Editing a minibinder against an Activator of Hsp90 ATPase homologue domain

The starting design is a helical, 70-residue minibinder that rests its first two helices, and the loop between them, against an Activator of Hsp90 ATPase homologue 1/2-like C-terminal domain-containing protein.

Target: MSPVLNPELDLSISRIIKAPRAVVWKAWTDPASFEQWWVPAPSRCKVLELDLRPGGALSTHFSETATSDFMPHMSACFLAVDKLERIVFSNAMVSGWRPADVSGMPLMTAIITLKDHPQGTDYSAHVMHKNQADRNMHHDLGFHDGWGSVTAQLAALAERRV

Starting binder: SPSRSIEALEQVPEYMKRTGNAGGWFPMGLRKLVERLENDPEVRARMSEEDKERLARVAKFLRENYFGKR

Structure prediction before any mutation:
């Protein structure tokens, strides 16, 4: 059951992906596939850990351009992994439920939901922030540009594999 | 709005210094946002001349120090 969206603290994006949930799930959960969509092109993603279980690490690096060095990006913990239905993660914790150093860090919890749809998968991301300032900062710095771009990349990848 | 996004962009250098990209969401949309502000005719039509000058300065800084560098 997904929490009710609070517009003052939360942001969301949704998209009908024209592929079955199994195909979308594979794109999310296979590290080689994940690297193809997780960051907006031409940035590149490198998965260090994609341990899809409660308490498992989501750890990535990224490069800003095709030729730049990789640097740390996501460092988070999976809170729930319900096969074909839902993935929850937060950067408030890291591998093994260890609380992260939160000083100055913009924290979020993301709930990814996959539901069947007549045209494929009803995919959504619901991103929750600790306060309105963080939510507004994320919004004003291009939440929809970023999450929209990578969700479109996920959709394209999944749809190519149908 | 364009003005709010430009104001937020102007704070990114200090914010990234303080956080070091550890939050995971800054790089995800930042380049795409700057591209939209610079290139979308409908967005630019809503920008004042001051907004355009501010954007040009912050975009130049971000390109020299974060985007495309290295």
């Amino acid at each position: 059951m997904s929490p009710v969206l609070n517009p003052e603290l939360d942001l969301s994006i949704s998209r009908i992906i024209k592929a079955p949930r199994a195909v979308v799930w594979k794109a999310w959960t296979d590290p080689a596939s994940f690297e193809q969509w997780w960051v907006p092109a031409p940035s590149r993603c490198k998965v260090l850990e994609l341990d899809l279980r409660p308490g498992g690490a989501l750890s990535t690096h990224f490069s800003e351009t095709a030729t730049s060095d990789f640097m740390p990006h996501m460092s988070a913990c999976f809170l729930a992994v319900d096969k074909l239905e839902r993935i929850v993660f937060s950067n408030a914790m890291v591998s093994g439920w260890r609380p992260a150093d939160v000083s100055g860090m913009p924290l979020m919890t993301a709930i990814i939901t996959l539901k069947d749809h007549p045209q494929g998968t009803d995919y959504s991301a619901h991103v929750m922030h600790k306060n309105q300032a963080d939510r507004n900062m994320h919004h004003d710095l291009g939440f929809h540009d970023g999450w929209g771009s990578v969700t479109a990349q996920l959709a394209a990848l999944a749809e190519r594999r149908v | 709005s364009p003005s709010r996004s430009i104001e937020a962009l102007e704070q990114v250098p200090e914010y990234m210094k303080r956080t070091g990209n550890a939050g995971g969401w800054f790089p995800m949309g930042l380049r795409k946002l700057v591209e939209r502000l610079e290139n979308d005719p409908e967005v630019r039509a809503r920008m004042s001349e001051e907004d355009k000058e501010r954007l040009a300065r912050v975009a130049k800084f971000l390109r020299e120090n974060y985007f495309g560098k290295r």

Several nonpolar binder side chains surround target Leu141, while binder Met28 reaches a hydrophobic pocket formed by target Pro40, Trp147 and Val150. Binder Arg4, Arg31 and Arg36 form salt bridges with target Asp140, Glu64 and Asp145, respectively.

All structures and binding effects here are computed estimates that await experimental testing. Each mutant is built on and compared with the reference, the best design so far.

Per the model, binding after Ala22→Ile + Met28→Gln moves sharply downward. Binder position 22 loses target Met105, and Gln28 keeps only Pro40 of the pocket. Leaving that nonpolar surface uncovered is a plausible cost.

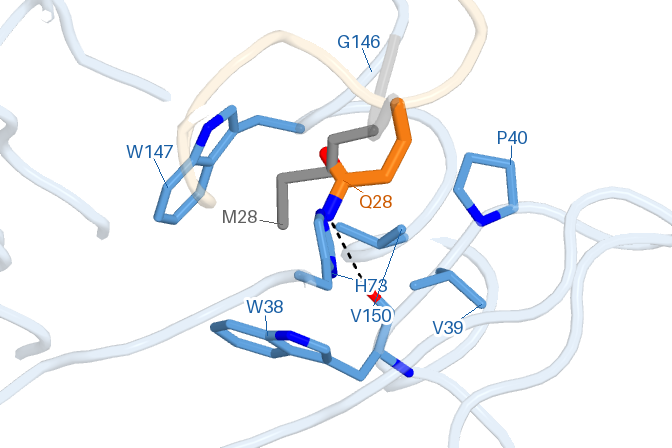
Met28→Gln beside target Pro40, Trp147 and Val150, with the old side chain gray, the new one orange and target residues blue. These views use one predicted model apiece and draw its polar contacts as dashes; the text goes by what most predictions agree on, which may be fewer bonds.

The binder is changed by Ser5→Ala + Met28→Gln, and a large predicted impairment follows. Ala5 lacks the hydroxyl that bonded to the backbone of target Asp140. In a shifted pose, Gln28 hydrogen-bonds to target Pro40 and Ser43 but again leaves Trp147 and Val150.

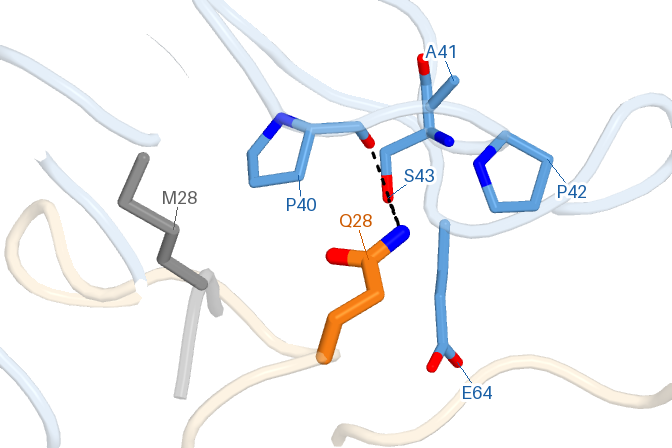
Met28→Gln near target Pro40, Pro42 and Ser43, with the old binder laid onto the new pose.

When Gly24→Phe + Met28→Gln is modeled, the complex is stabilized. Binder position 24 trades a backbone hydrogen bond to target His73 for contacts with Asn91, Pro106, Leu107, Met108 and His138. The pose shifts: Gln28 bonds to target Ser43, and binder Phe26 now fills the pocket Met28 has left. The new ring and the refilled pocket may explain why glutamine is tolerated here. This mutant becomes the reference.

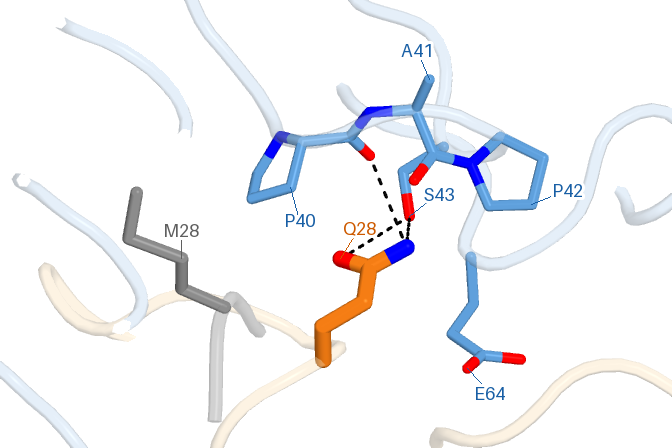
Met28→Gln near target Pro40 and Ser43, with the old binder laid onto the new pose.

Modeling Ser5→Ala + Trp25→Leu suggests much poorer binding. Binder position 5 has no steady contact either way. Leu25 keeps the backbone bond to target His73 and still touches Leu141, but no longer reaches Met137, so the smaller side chain may cover this patch less well.

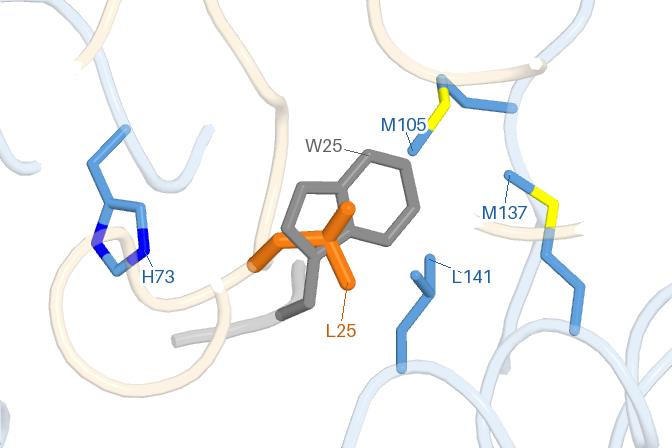
Trp25→Leu among target His73, Met137 and Leu141.

With Arg18→Gln + Trp25→Tyr, predicted affinity falls far below the reference. Gln18 gives up arginine's bond to the backbone of target Ser103 and its contact with Met105. Tyr25 exchanges target Met137 for His138, so even an aromatic replacement sits differently from tryptophan.

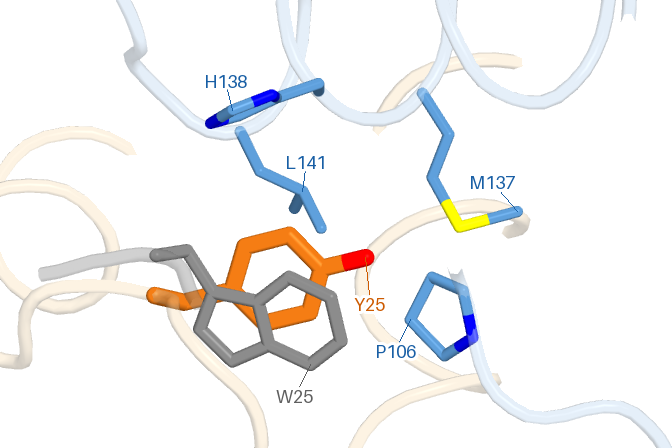
Trp25→Tyr among target Met137, His138 and Leu141.

For Asn21→Lys + Phe26→Ile + Leu33→Ile, the computed binding outlook is strongly negative. Lys21 stays peripheral and Ile33 settles against target Leu141, but Ile26 loses target Gly146, Trp147 and Val150. A short, branched side chain probably cannot reach deep into the pocket.

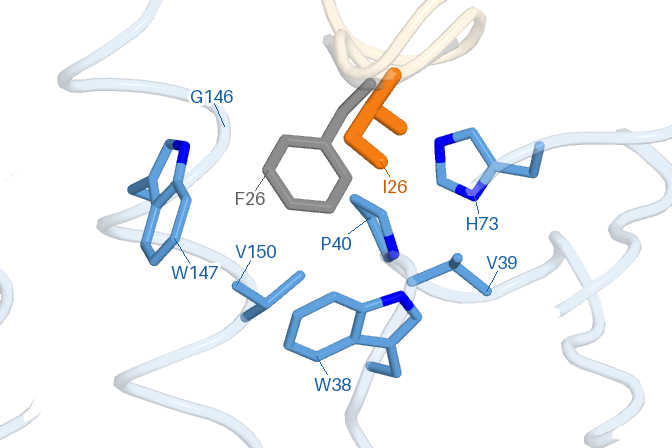
Phe26→Ile beside target Pro40, Gly146, Trp147 and Val150.

Per the model, binding after Gln28→Phe + Phe67→Ile drops steeply. Ile67 still touches target Glu64. Phe28 gives up the bond to target Ser43 and meets Trp38, His73, Trp147 and Val150 as the pose shifts. It may be competing with binder Phe26 for the same pocket.

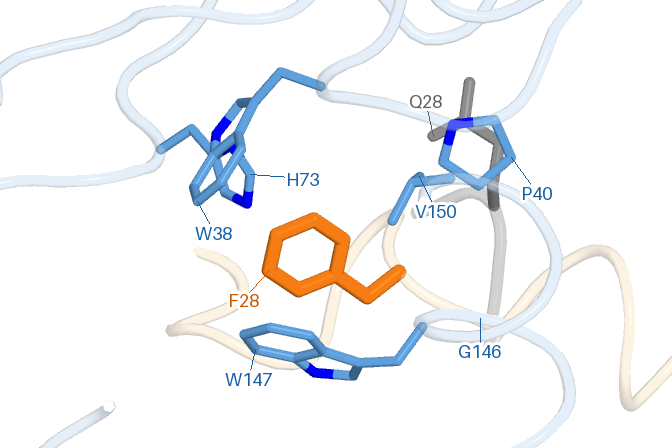
Gln28→Phe among target Trp38, His73, Trp147 and Val150, with the old binder laid onto the new pose.

The binder is changed by Glu14→Val + Phe26→Met + Phe67→Tyr, and predicted binding is impaired. Each edited position keeps its partners, though hydrogen bonds to target Ser43 and Glu64 disappear elsewhere. Flexible methionine spans the pocket but perhaps fills it less snugly than a ring.

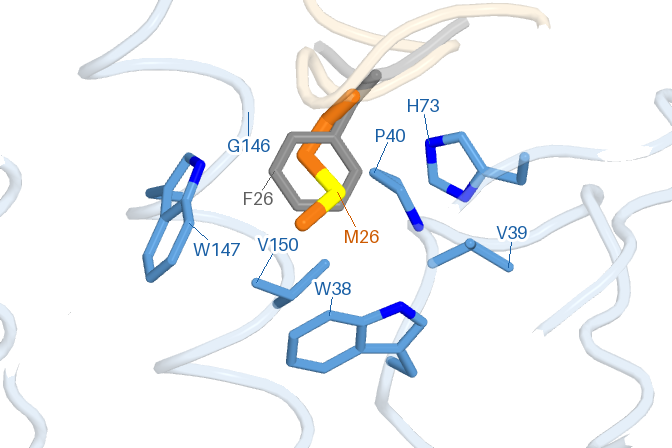
Phe26→Met beside target Pro40, Gly146, Trp147 and Val150.

When Glu14→Pro + Met16→Arg + Tyr66→Phe is modeled, the complex is greatly destabilized. Pro14 loses target Met105, Phe66 loses target Phe62, and binder position 16 still only grazes target Met71. Proline, lacking a backbone amide hydrogen, may also disturb the first helix.

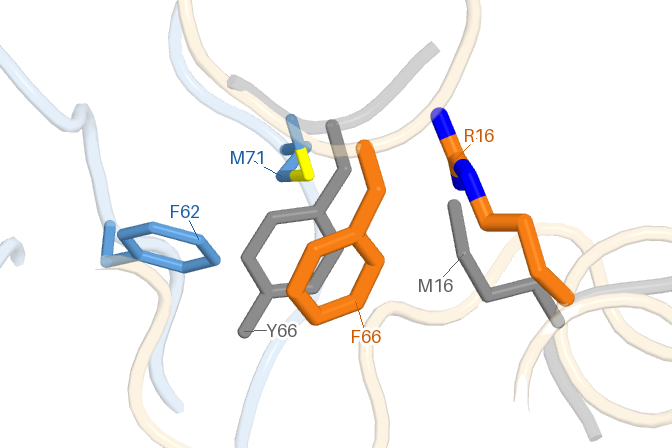
Tyr66→Phe and Met16→Arg near target Phe62 and Met71.

Modeling Arg4→Asn + Gly20→Trp + Gly23→Asn suggests far poorer binding. Trp20 gains target Met71 and Pro72, but Asn4 loses the salt bridge to target Asp140, and Asn23 the backbone bond to target His73. The pose shifts, possibly because the loop relies on glycine's flexibility.

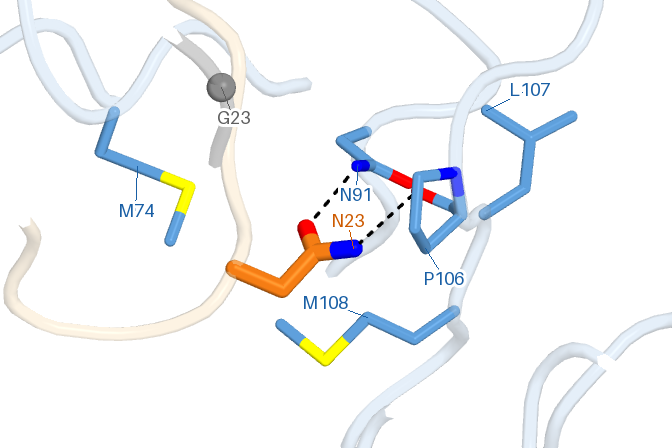
Gly23→Asn near target Met74, Asn91 and Pro106, with the old binder laid onto the new pose.

With Phe24→Gly + Gln28→Arg, expected affinity decreases greatly. Gly24 regains its bond to target His73 but vacates the patch around Pro106 and Met108. Arg28 swaps target Pro40 and Ser43 for Ala41 and Pro42. The result fits an anchoring role for Phe24 without isolating it.

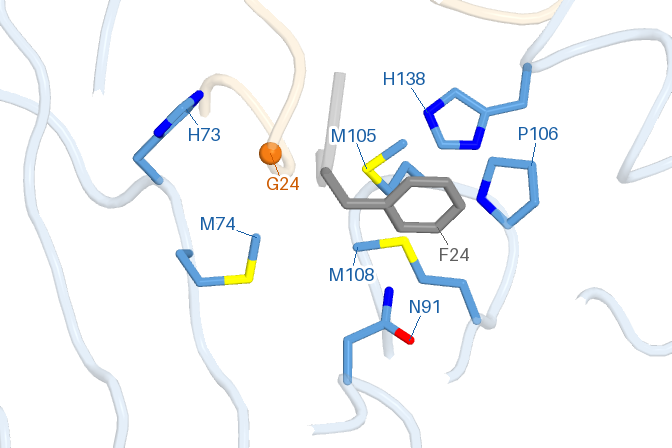
Phe24→Gly among target His73, Pro106, Met108 and His138.

For Asn21→Ser + Gly29→Thr + Tyr66→Leu, the computed binding outlook is positive. Binder positions 21 and 29 previously only skimmed the surface. Now Ser21 lies against target Pro72 and bonds to the His73 backbone, while Thr29 meets target Asp145 and Gly146. Leu66 keeps target Phe62 and adds Met71. Any of these closer fits could contribute, and all three edits pass into the new reference.

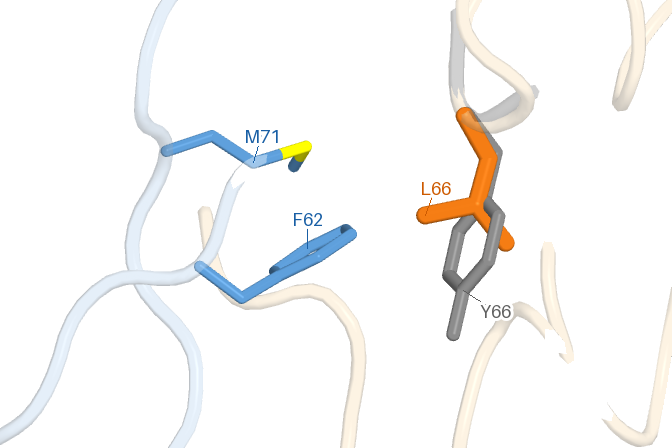
Tyr66→Leu beside target Phe62 and Met71.

Per the model, binding after Ser5→Ala + Ala22→Ile + Trp25→Leu stays about level, and the reference is kept. Ala5 only brushes the target, Ile22 loses target Met71 and Pro72, and Leu25 loses target Pro106 and Met137. New contacts elsewhere, including binder Tyr15 on target Met137, may compensate.

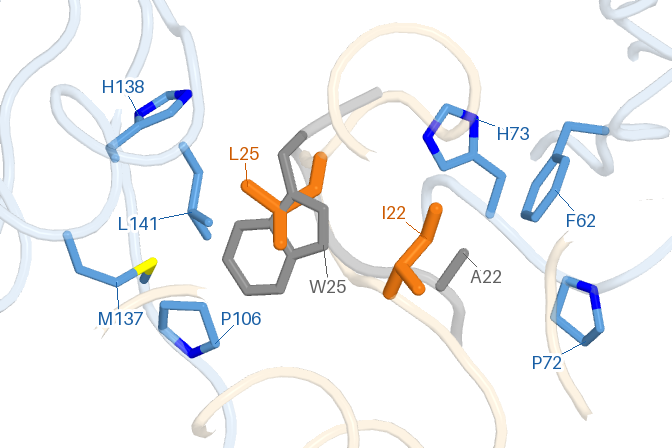
Trp25→Leu and Ala22→Ile among target Phe62, Pro72, Met137 and Leu141.

The binder is changed by Ala22→Pro + Phe26→Pro + Thr29→Asn, and severe impairment is predicted. Pro22 loses the backbone bond to target Pro72, Pro26 retains only target Pro40, and Asn29 slips away from target Asp145. Both loop pairing and pocket filling appear to suffer.

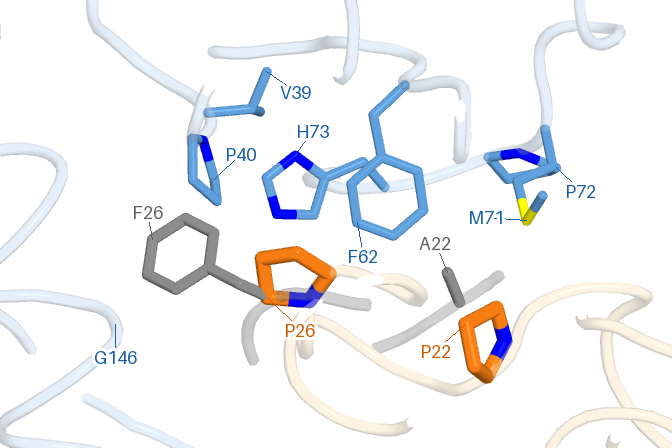
Phe26→Pro and Ala22→Pro among target Pro40, Phe62, Met71 and Pro72.

When Arg18→Phe + Gln28→Asp is modeled, the complex is destabilized. Phe18 still touches target Ser103 and Met105, but its ring cannot supply arginine's hydrogen bond. Asp28 loses target Pro42, and its charge may be unwelcome near target Glu64.

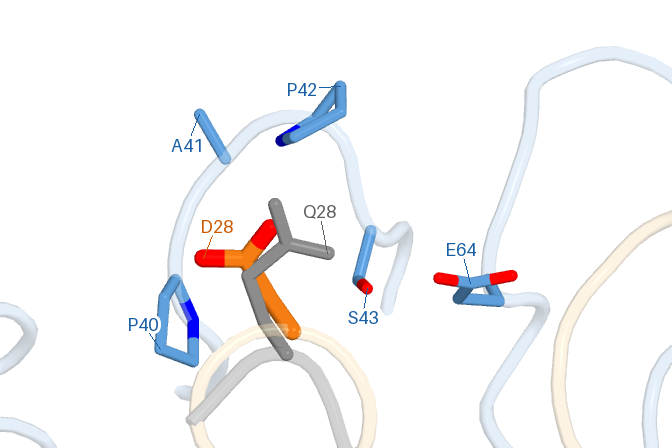
Gln28→Asp near target Pro40, Pro42 and Glu64.

Modeling Trp25→Leu + Met47→Leu suggests poorer binding. Binder position 47 makes no steady contact before or after. Leu25 again loses target Pro106 and Met137, this time without binder Tyr15 picking up Met137, which may account for the decline.

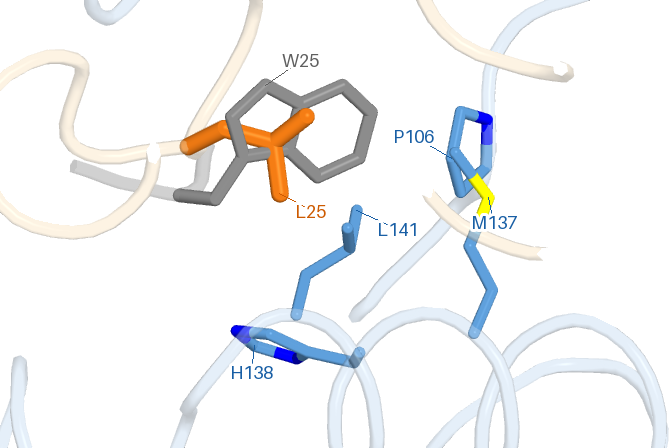
Trp25→Leu among target Pro106, Met137 and Leu141.

The best design carries Asn21→Ser + Gly24→Phe + Met28→Gln + Gly29→Thr + Tyr66→Leu. It is predicted to bind far better than the start, with a confidently modeled interface.

Final binder: SPSRSIEALEQVPEYMKRTGSAGFWFPQTLRKLVERLENDPEVRARMSEEDKERLARVAKFLRENLFGKR

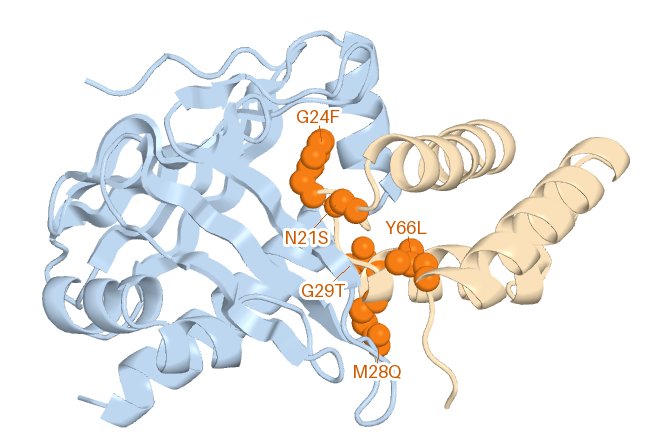
The whole final complex, with the target pale blue, the binder pale orange and side chains that differ from the start as orange spheres.

The predictions favor an interface centered on an aromatic binder loop: Phe24 against target Pro106, Leu107, Met108 and His138; Trp25 across target Pro106, Met137 and Leu141; and Phe26 in the pocket lined by target Pro40, Trp147 and Val150. Small residues at binder positions 21 to 23 hydrogen-bond to target Pro72 and His73. Around this core, the favored binder has glutamine at 28, threonine at 29 and leucine at 66, with Arg4, Arg31 and Lys32 facing target acids and Arg18 bonding to the target backbone.

Because the edits come in groups, the cautions are inferences. The predictions discourage shrinking the loop aromatics, although leucine at 25 is tolerated in one combination. They also disfavor aromatic or charged residues at 28, larger side chains in place of Gly20 and Gly23, and new prolines in the first helix or the binding loop.